The target is a DUF433 domain-containing protein.

Target sequence: MIWQDRIVIDPAILAGKPVIKGTRLAVEFIIDLLAQGWSELEILRNYPGLASEDLQACLNLQSQIRWN

Starting nanobody binder, numbered sequentially rather than by an antibody scheme: QVQLQESGGGLVQAGDSLRLSCAASGRSISDHILGWFRQAPGKEREFVAASFLLSYYADSVKGRFTISRNNAKNTVYLQMNSLKPEDTAVYYCVAVHLDREVNVDNEDDYDYWGQGTQVTVSS

Computed backbone of the complex, before any changes:
Amino acid sequence: MIWQDRIVIDPAILAGKPVIKGTRLAVEFIIDLLAQGWSELEILRNYPGLASEDLQACLNLQSQIRWN
Amino acid sequence: QVQLQESGGGLVQAGDSLRLSCAASGRSISDHILGWFRQAPGKEREFVAASFLLSYYADSVKGRFTISRNNAKNTVYLQMNSLKPEDTAVYYCVAVHLDREVNVDNEDDYDYWGQGTQVTVSS
Repeated sequence: MIWQDRIVIDPAILAGKPVIKGTRLAVEFIIDLLAQGWSELEILRNYPGLASEDLQACLNLQSQIRWN
Repeated sequence: QVQLQESGGGLVQAGDSLRLSCAASGRSISDHILGWFRQAPGKEREFVAASFLLSYYADSVKGRFTISRNNAKNTVYLQMNSLKPEDTAVYYCVAVHLDREVNVDNEDDYDYWGQGTQVTVSS
């Protein structure tokens, strides 16, 4: 699965931030929840419009950006 | 094609703050990694900061510099606080379209470069 299937970057949506399709949830918001130690199950419980594939897309997009 | 224009450089004293701006034109920067590199006299170019999903900083500027972006204005900023003489350099705005894997601190991965703006920090 490629991240473009689940993530849209549109200047009209959240000032062009990457968002999960069909939502107003920014990818960076999801990444921050994961960095705070939230599990996939916790996120899906609190944001029931999301699927596991949406979270995987966020991680796939982040993995394109290498940093040490 | 993206054209980058830096502004905001100048001469300041140690301990001062300075804000650099970089205006992009040609295409929206929403799907670009944007960043800053710098080159001091007699030194190799070095990574300063980059912005996309997260912000990334060189260890030498972490805690003092803040990168931010405004996708609606097609602009990226570098707020430089607690400036030191060692920060004296030409600062370059850089960009690359996110269509492949990018090492944010590798200058060779950035396709678009501004002409640079001089920052001079005196004692």

All structures and binding effects described here were computed, and none was measured.

## Design 1

In I33E/Y56K, charges replaced binder I33, which grazed target I65, and binder Y56, which rested against target I65 and W67. Predicted binding fell sharply. No reliable pose emerged, but charged groups probably suited this hydrophobic patch poorly.

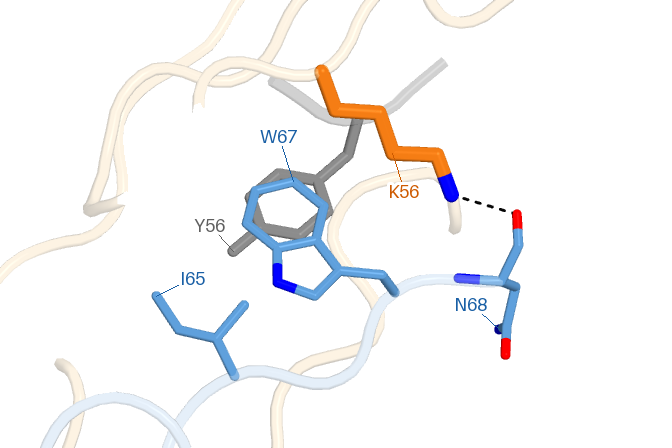
Y56K near target I65 and W67, with the old side chain gray, the new one orange and target residues blue. In every panel, a dashed line is a polar contact in that particular model; a bond that most other predictions lack is treated as absent in the text.

## Design 2

D31I/F52Y/V104Y altered three binder contacts: D31 with target I9, F52 with target P18, L61 and I65, and V104 with target W67 and the R66 backbone. After these substitutions, the binder was expected to bind far more loosely. Its placement was uncertain, though either tyrosine may have crowded the interface.

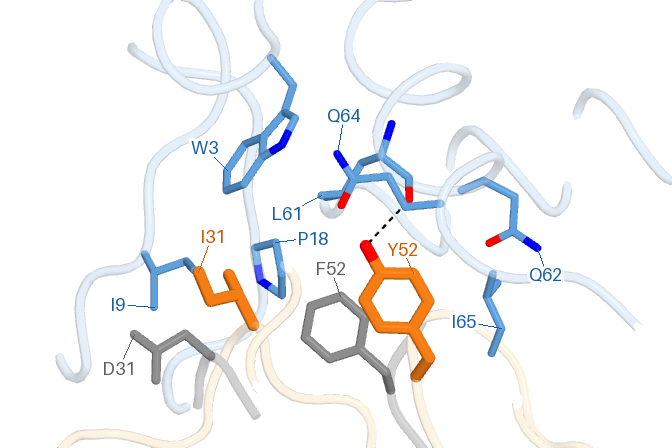
F52Y and D31I near target I9, P18, L61 and I65.

## Design 3

S30Y/I33R/Y57F changed peripheral residues: S30 brushed target I9 and G16, I33 target I65, and Y57 target W67. This variant was predicted to bind less tightly than the starting design. Without a dependable pose, the contacts offered no explanation.

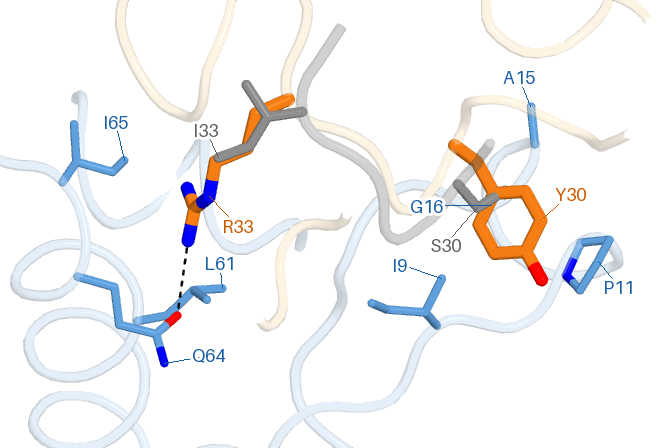
S30Y and I33R near target I9, G16 and I65.

## Design 4

D31V/Y56R/L98P replaced D31 beside target I9, Y56 against target I65 and W67, and L98 against target W3 and L61. According to the model, binding was greatly diminished. No clear pose formed; proline may have distorted CDR3, or arginine may have sacrificed aromatic packing.

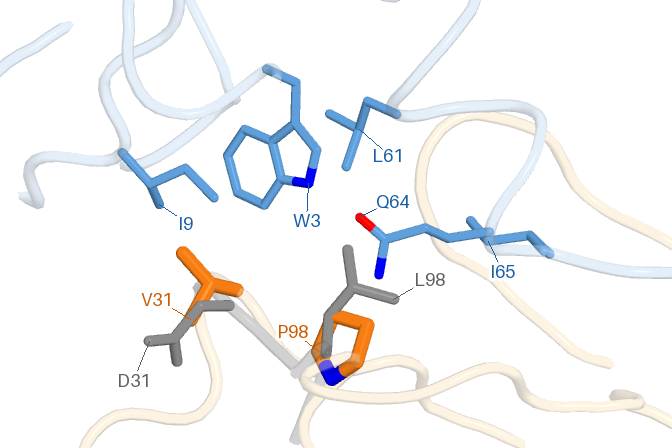
L98P and D31V, overlaid on the earlier pose, near target W3, I9 and L61.

## Design 5

Before D31L/L54R/N103D, binder D31 touched target I9, L54 grazed target Q62, and N103 lay against target R66. The prediction was a gain in affinity, making this the best design so far.

L31 now reached target W3 as well as I9, R54 met target I31, and D103 formed a salt bridge with target R66. Binder S30 engaged target I9 and took over from binder N71 in hydrogen bonding to the target G16 backbone. Binder I33 settled against target I65, while binder F52 and L53 left target P18. Better hydrophobic coverage and charge pairing plausibly helped, although no substitution was tested alone.

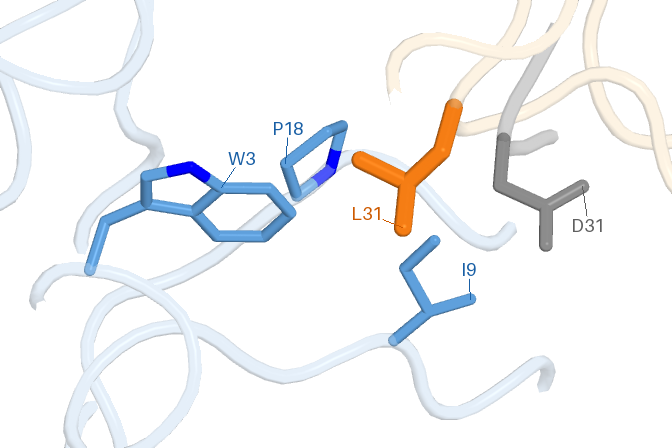
D31L near target W3, I9 and P18.

## Design 6

Y57D/V104F changed Y57, at the edge of target W67, and V104, which contacted target I65, W67 and the R66 backbone. Computed binding dropped far below that of design 5. The pose was unresolved; phenylalanine may have been too bulky, as tyrosine may have been earlier.

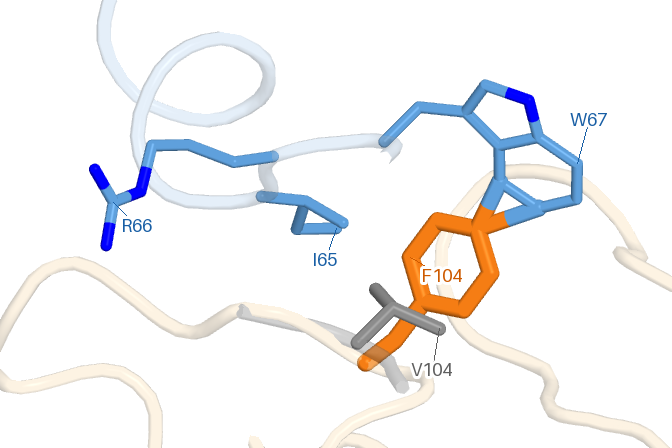
V104F near target I65, R66 and W67.

## Design 7

Y56L/V102D/D103Y replaced Y56, which touched target I65 and W67 and hydrogen bonded to Q62; V102, whose backbone paired with target Q64 and R66; and D103, salt-bridged to target R66. Afterward, the modelled binder held far more loosely and lacked a reliable pose. Disturbing any of these interactions could have been responsible.

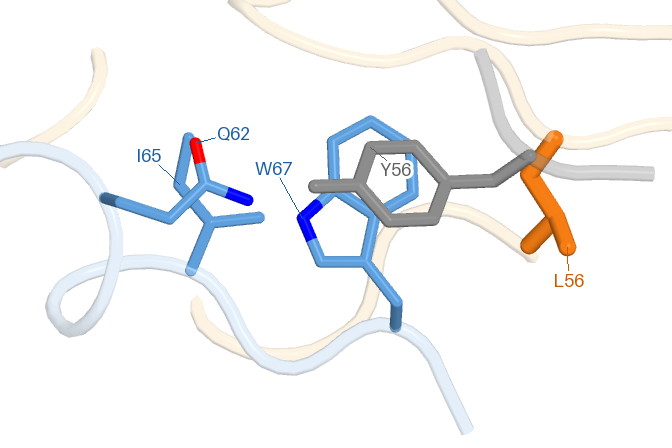
Y56L near target Q62, I65 and W67.

## Design 8

L98I/E101D made conservative changes in CDR3. L98 had touched target I65 and bonded through its backbone to target Q64, while E101 touched target Q64 and salt-bridged target R66. The variant was predicted to bind more tightly than design 5 and replaced it. I98 nestled against target L61, Q64 and I65, and D101 kept the salt bridge, suggesting improved packing with charge pairing preserved.

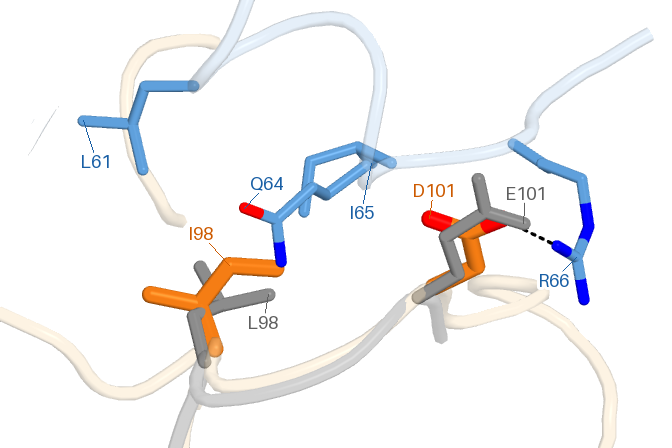
L98I and E101D near target L61, Q64, I65 and R66.

## Design 9

L31V/V102E/D105Y altered L31 against target W3 and I9, V102 along the target Q64 and R66 backbone, and D105 against target W67. The model indicated much weaker binding than for design 8, with no trustworthy pose. Valine may have fallen short of target W3, or glutamate may have unsettled the backbone pairing.

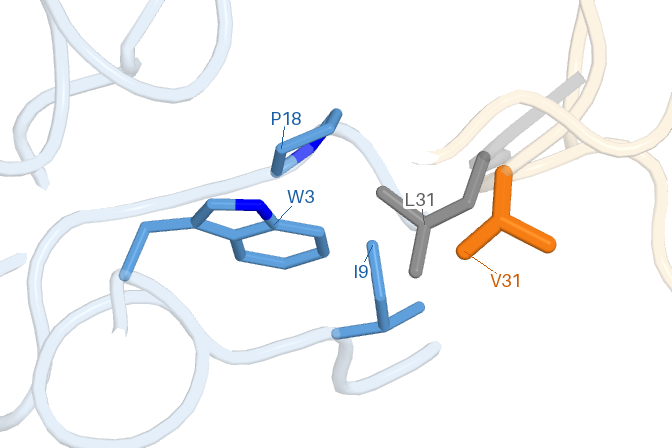
L31V, overlaid on the earlier pose, near target W3 and I9.

## Design 10

Y57H/D101E/V104L changed Y57, which skimmed target W67; D101, salt-bridged to target R66; and V104, against target W67 and the R66 backbone. The prediction pointed to higher affinity than design 8, and these substitutions were carried forward.

L104 added contact with target I65, the restored E101 kept the salt bridge and bonded through its backbone to target Q64, and H57 stayed peripheral. Leucine's longer reach may have helped, but its contribution was not isolated.

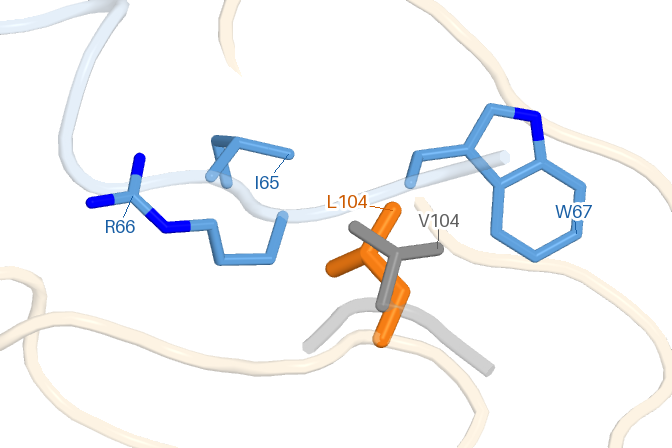
V104L near target I65, R66 and W67.

## Design 11

F52W/L53Q/D105I replaced F52 against target L61 and I65, L53 against target V27, E28, L61 and Q62, and D105 against target W67. Predicted binding declined steeply from design 10.

W52 added contact with target Q62 and a hydrogen bond to the target L61 backbone, I105 retained target W67, and binder N71 regained target G16. However, Q53 lost target E28 and Q62, and binder I98 lost target L61. The new hydrogen bonds apparently could not offset poorer hydrophobic packing.

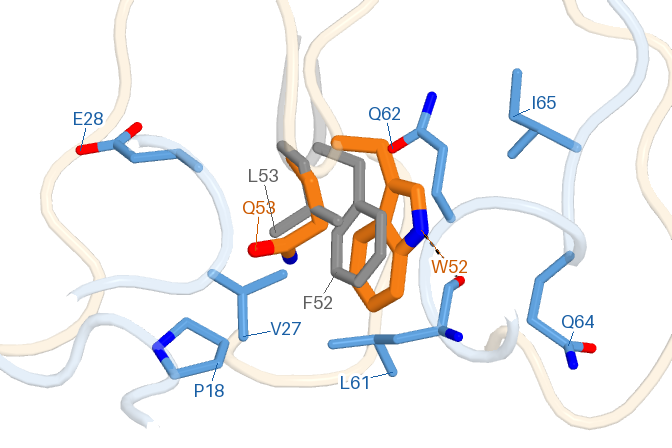
L53Q and F52W near target V27, E28, L61, Q62 and I65.

## Design 12

L53R/V102I/L104I changed L53, in its site around target V27 and L61, along with V102 and L104, both paired with the target backbone. After these substitutions, binding was expected to be far looser than for design 10. No pose was secure; arginine may have suited the site poorly, or the isoleucines may have fitted awkwardly.

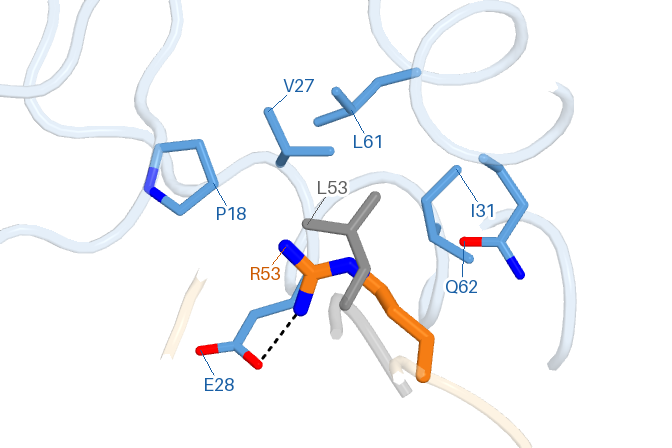
L53R near target V27, E28, L61 and Q62.

## Design 13

The single substitution I33V shortened a CDR1 side chain that leaned on target I65. This variant was predicted to bind more tightly than design 10 and became the best design so far. V33 only grazed target I65, and binder D103 drew away from target R66. These lost contacts did not explain the gain, though the smaller residue may have relieved crowding.

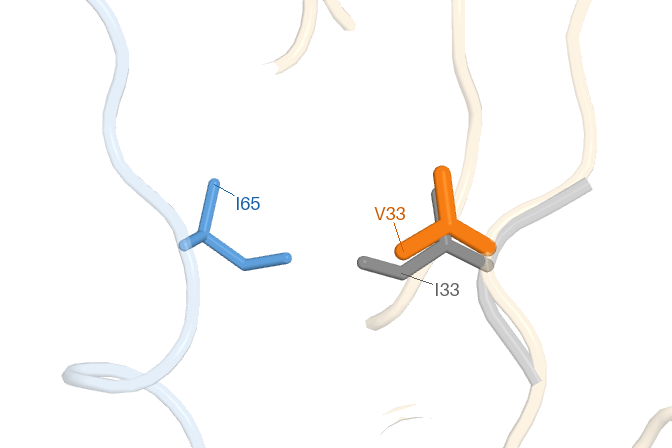
I33V near target I65.

## Design 14

L53Q/D103L replaced L53, against target V27, E28, L61 and Q62, and D103, now scarcely touching target R66. By the model's account, binding weakened greatly relative to design 13. L103 contacted target R66, but Q53 lost target L61 and Q62, and binder E101 lost its backbone bond to target Q64. As in design 11, polar glutamine probably replaced leucine poorly.

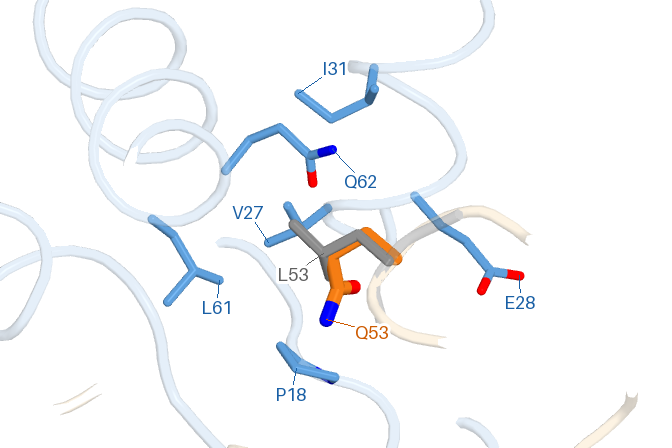
L53Q near target V27, E28, L61 and Q62.

## Design 15

L31Y/V102W put aromatic rings in place of L31, against target W3 and I9, and V102, backbone-paired with target Q64 and R66. The forecast was a large loss of affinity against design 13. The binder could not be placed reliably, perhaps because one or both rings were too large.

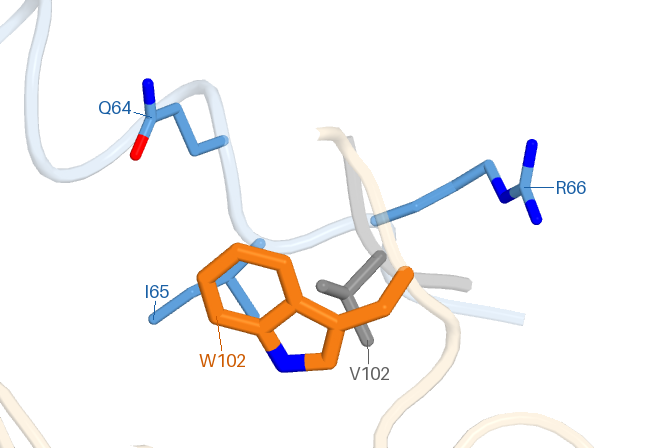
V102W near target Q64, I65 and R66.

## Design 16

F52K/L53I/E101Y changed F52 against target L61 and I65, L53 around target V27 and L61, and E101 beside target Q64 and R66. Computed binding fell far below that of design 13, leaving no dependable pose. Placing lysine on a hydrophobic surface and removing an acid near arginine were both plausible causes.

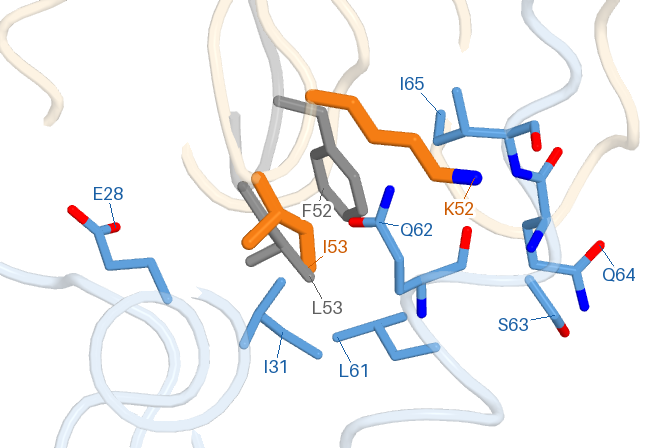
L53I and F52K, overlaid on the earlier pose, near target E28, L61, Q62 and I65.

## What the target wants from a binder

Design 13 was the best overall, with predicted binding far stronger than at the start. It carried D31L/I33V/L54R/Y57H/L98I/N103D/V104L, and its interface was modelled with confidence.

Final sequence: QVQLQESGGGLVQAGDSLRLSCAASGRSISLHVLGWFRQAPGKEREFVAASFLRSYHADSVKGRFTISRNNAKNTVYLQMNSLKPEDTAVYYCVAVHIDREVDLDNEDDYDYWGQGTQVTVSS

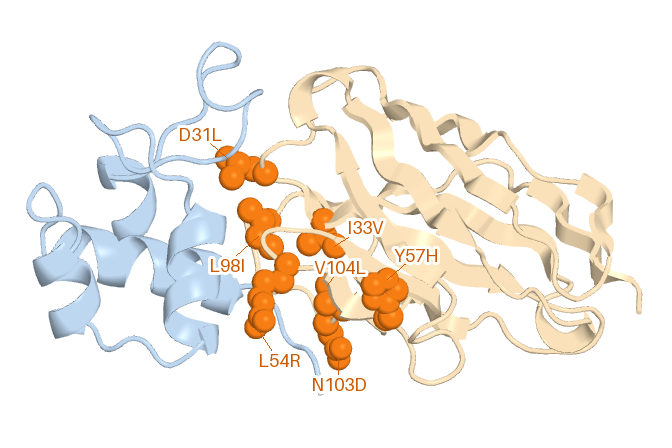
The final complex, with the target pale blue, the binder pale orange and side chains that differ from the start as orange spheres.

The predictions favored a CDR3 backbone paired with target Q64 and R66 through binder V102 and L104, with an acidic residue at binder position 101 near target R66. Around this pairing, they favored medium-sized aliphatic side chains: L31 on target W3 and I9, L53 on target V27 and L61, I98 on target L61, and L104 on target I65 and W67. The binder's aromatic F47, F52 and Y56 together covered target L61, I65 and W67. Valine over isoleucine at binder position 33 was the only preference tested alone.

The predictions disfavored designs with charges at binder positions 33, 52, 53, 56 or 102, glutamine at 53, proline at 98, or aromatic rings at 31, 102 or 104. Because these substitutions always came with others, each warning remains an inference.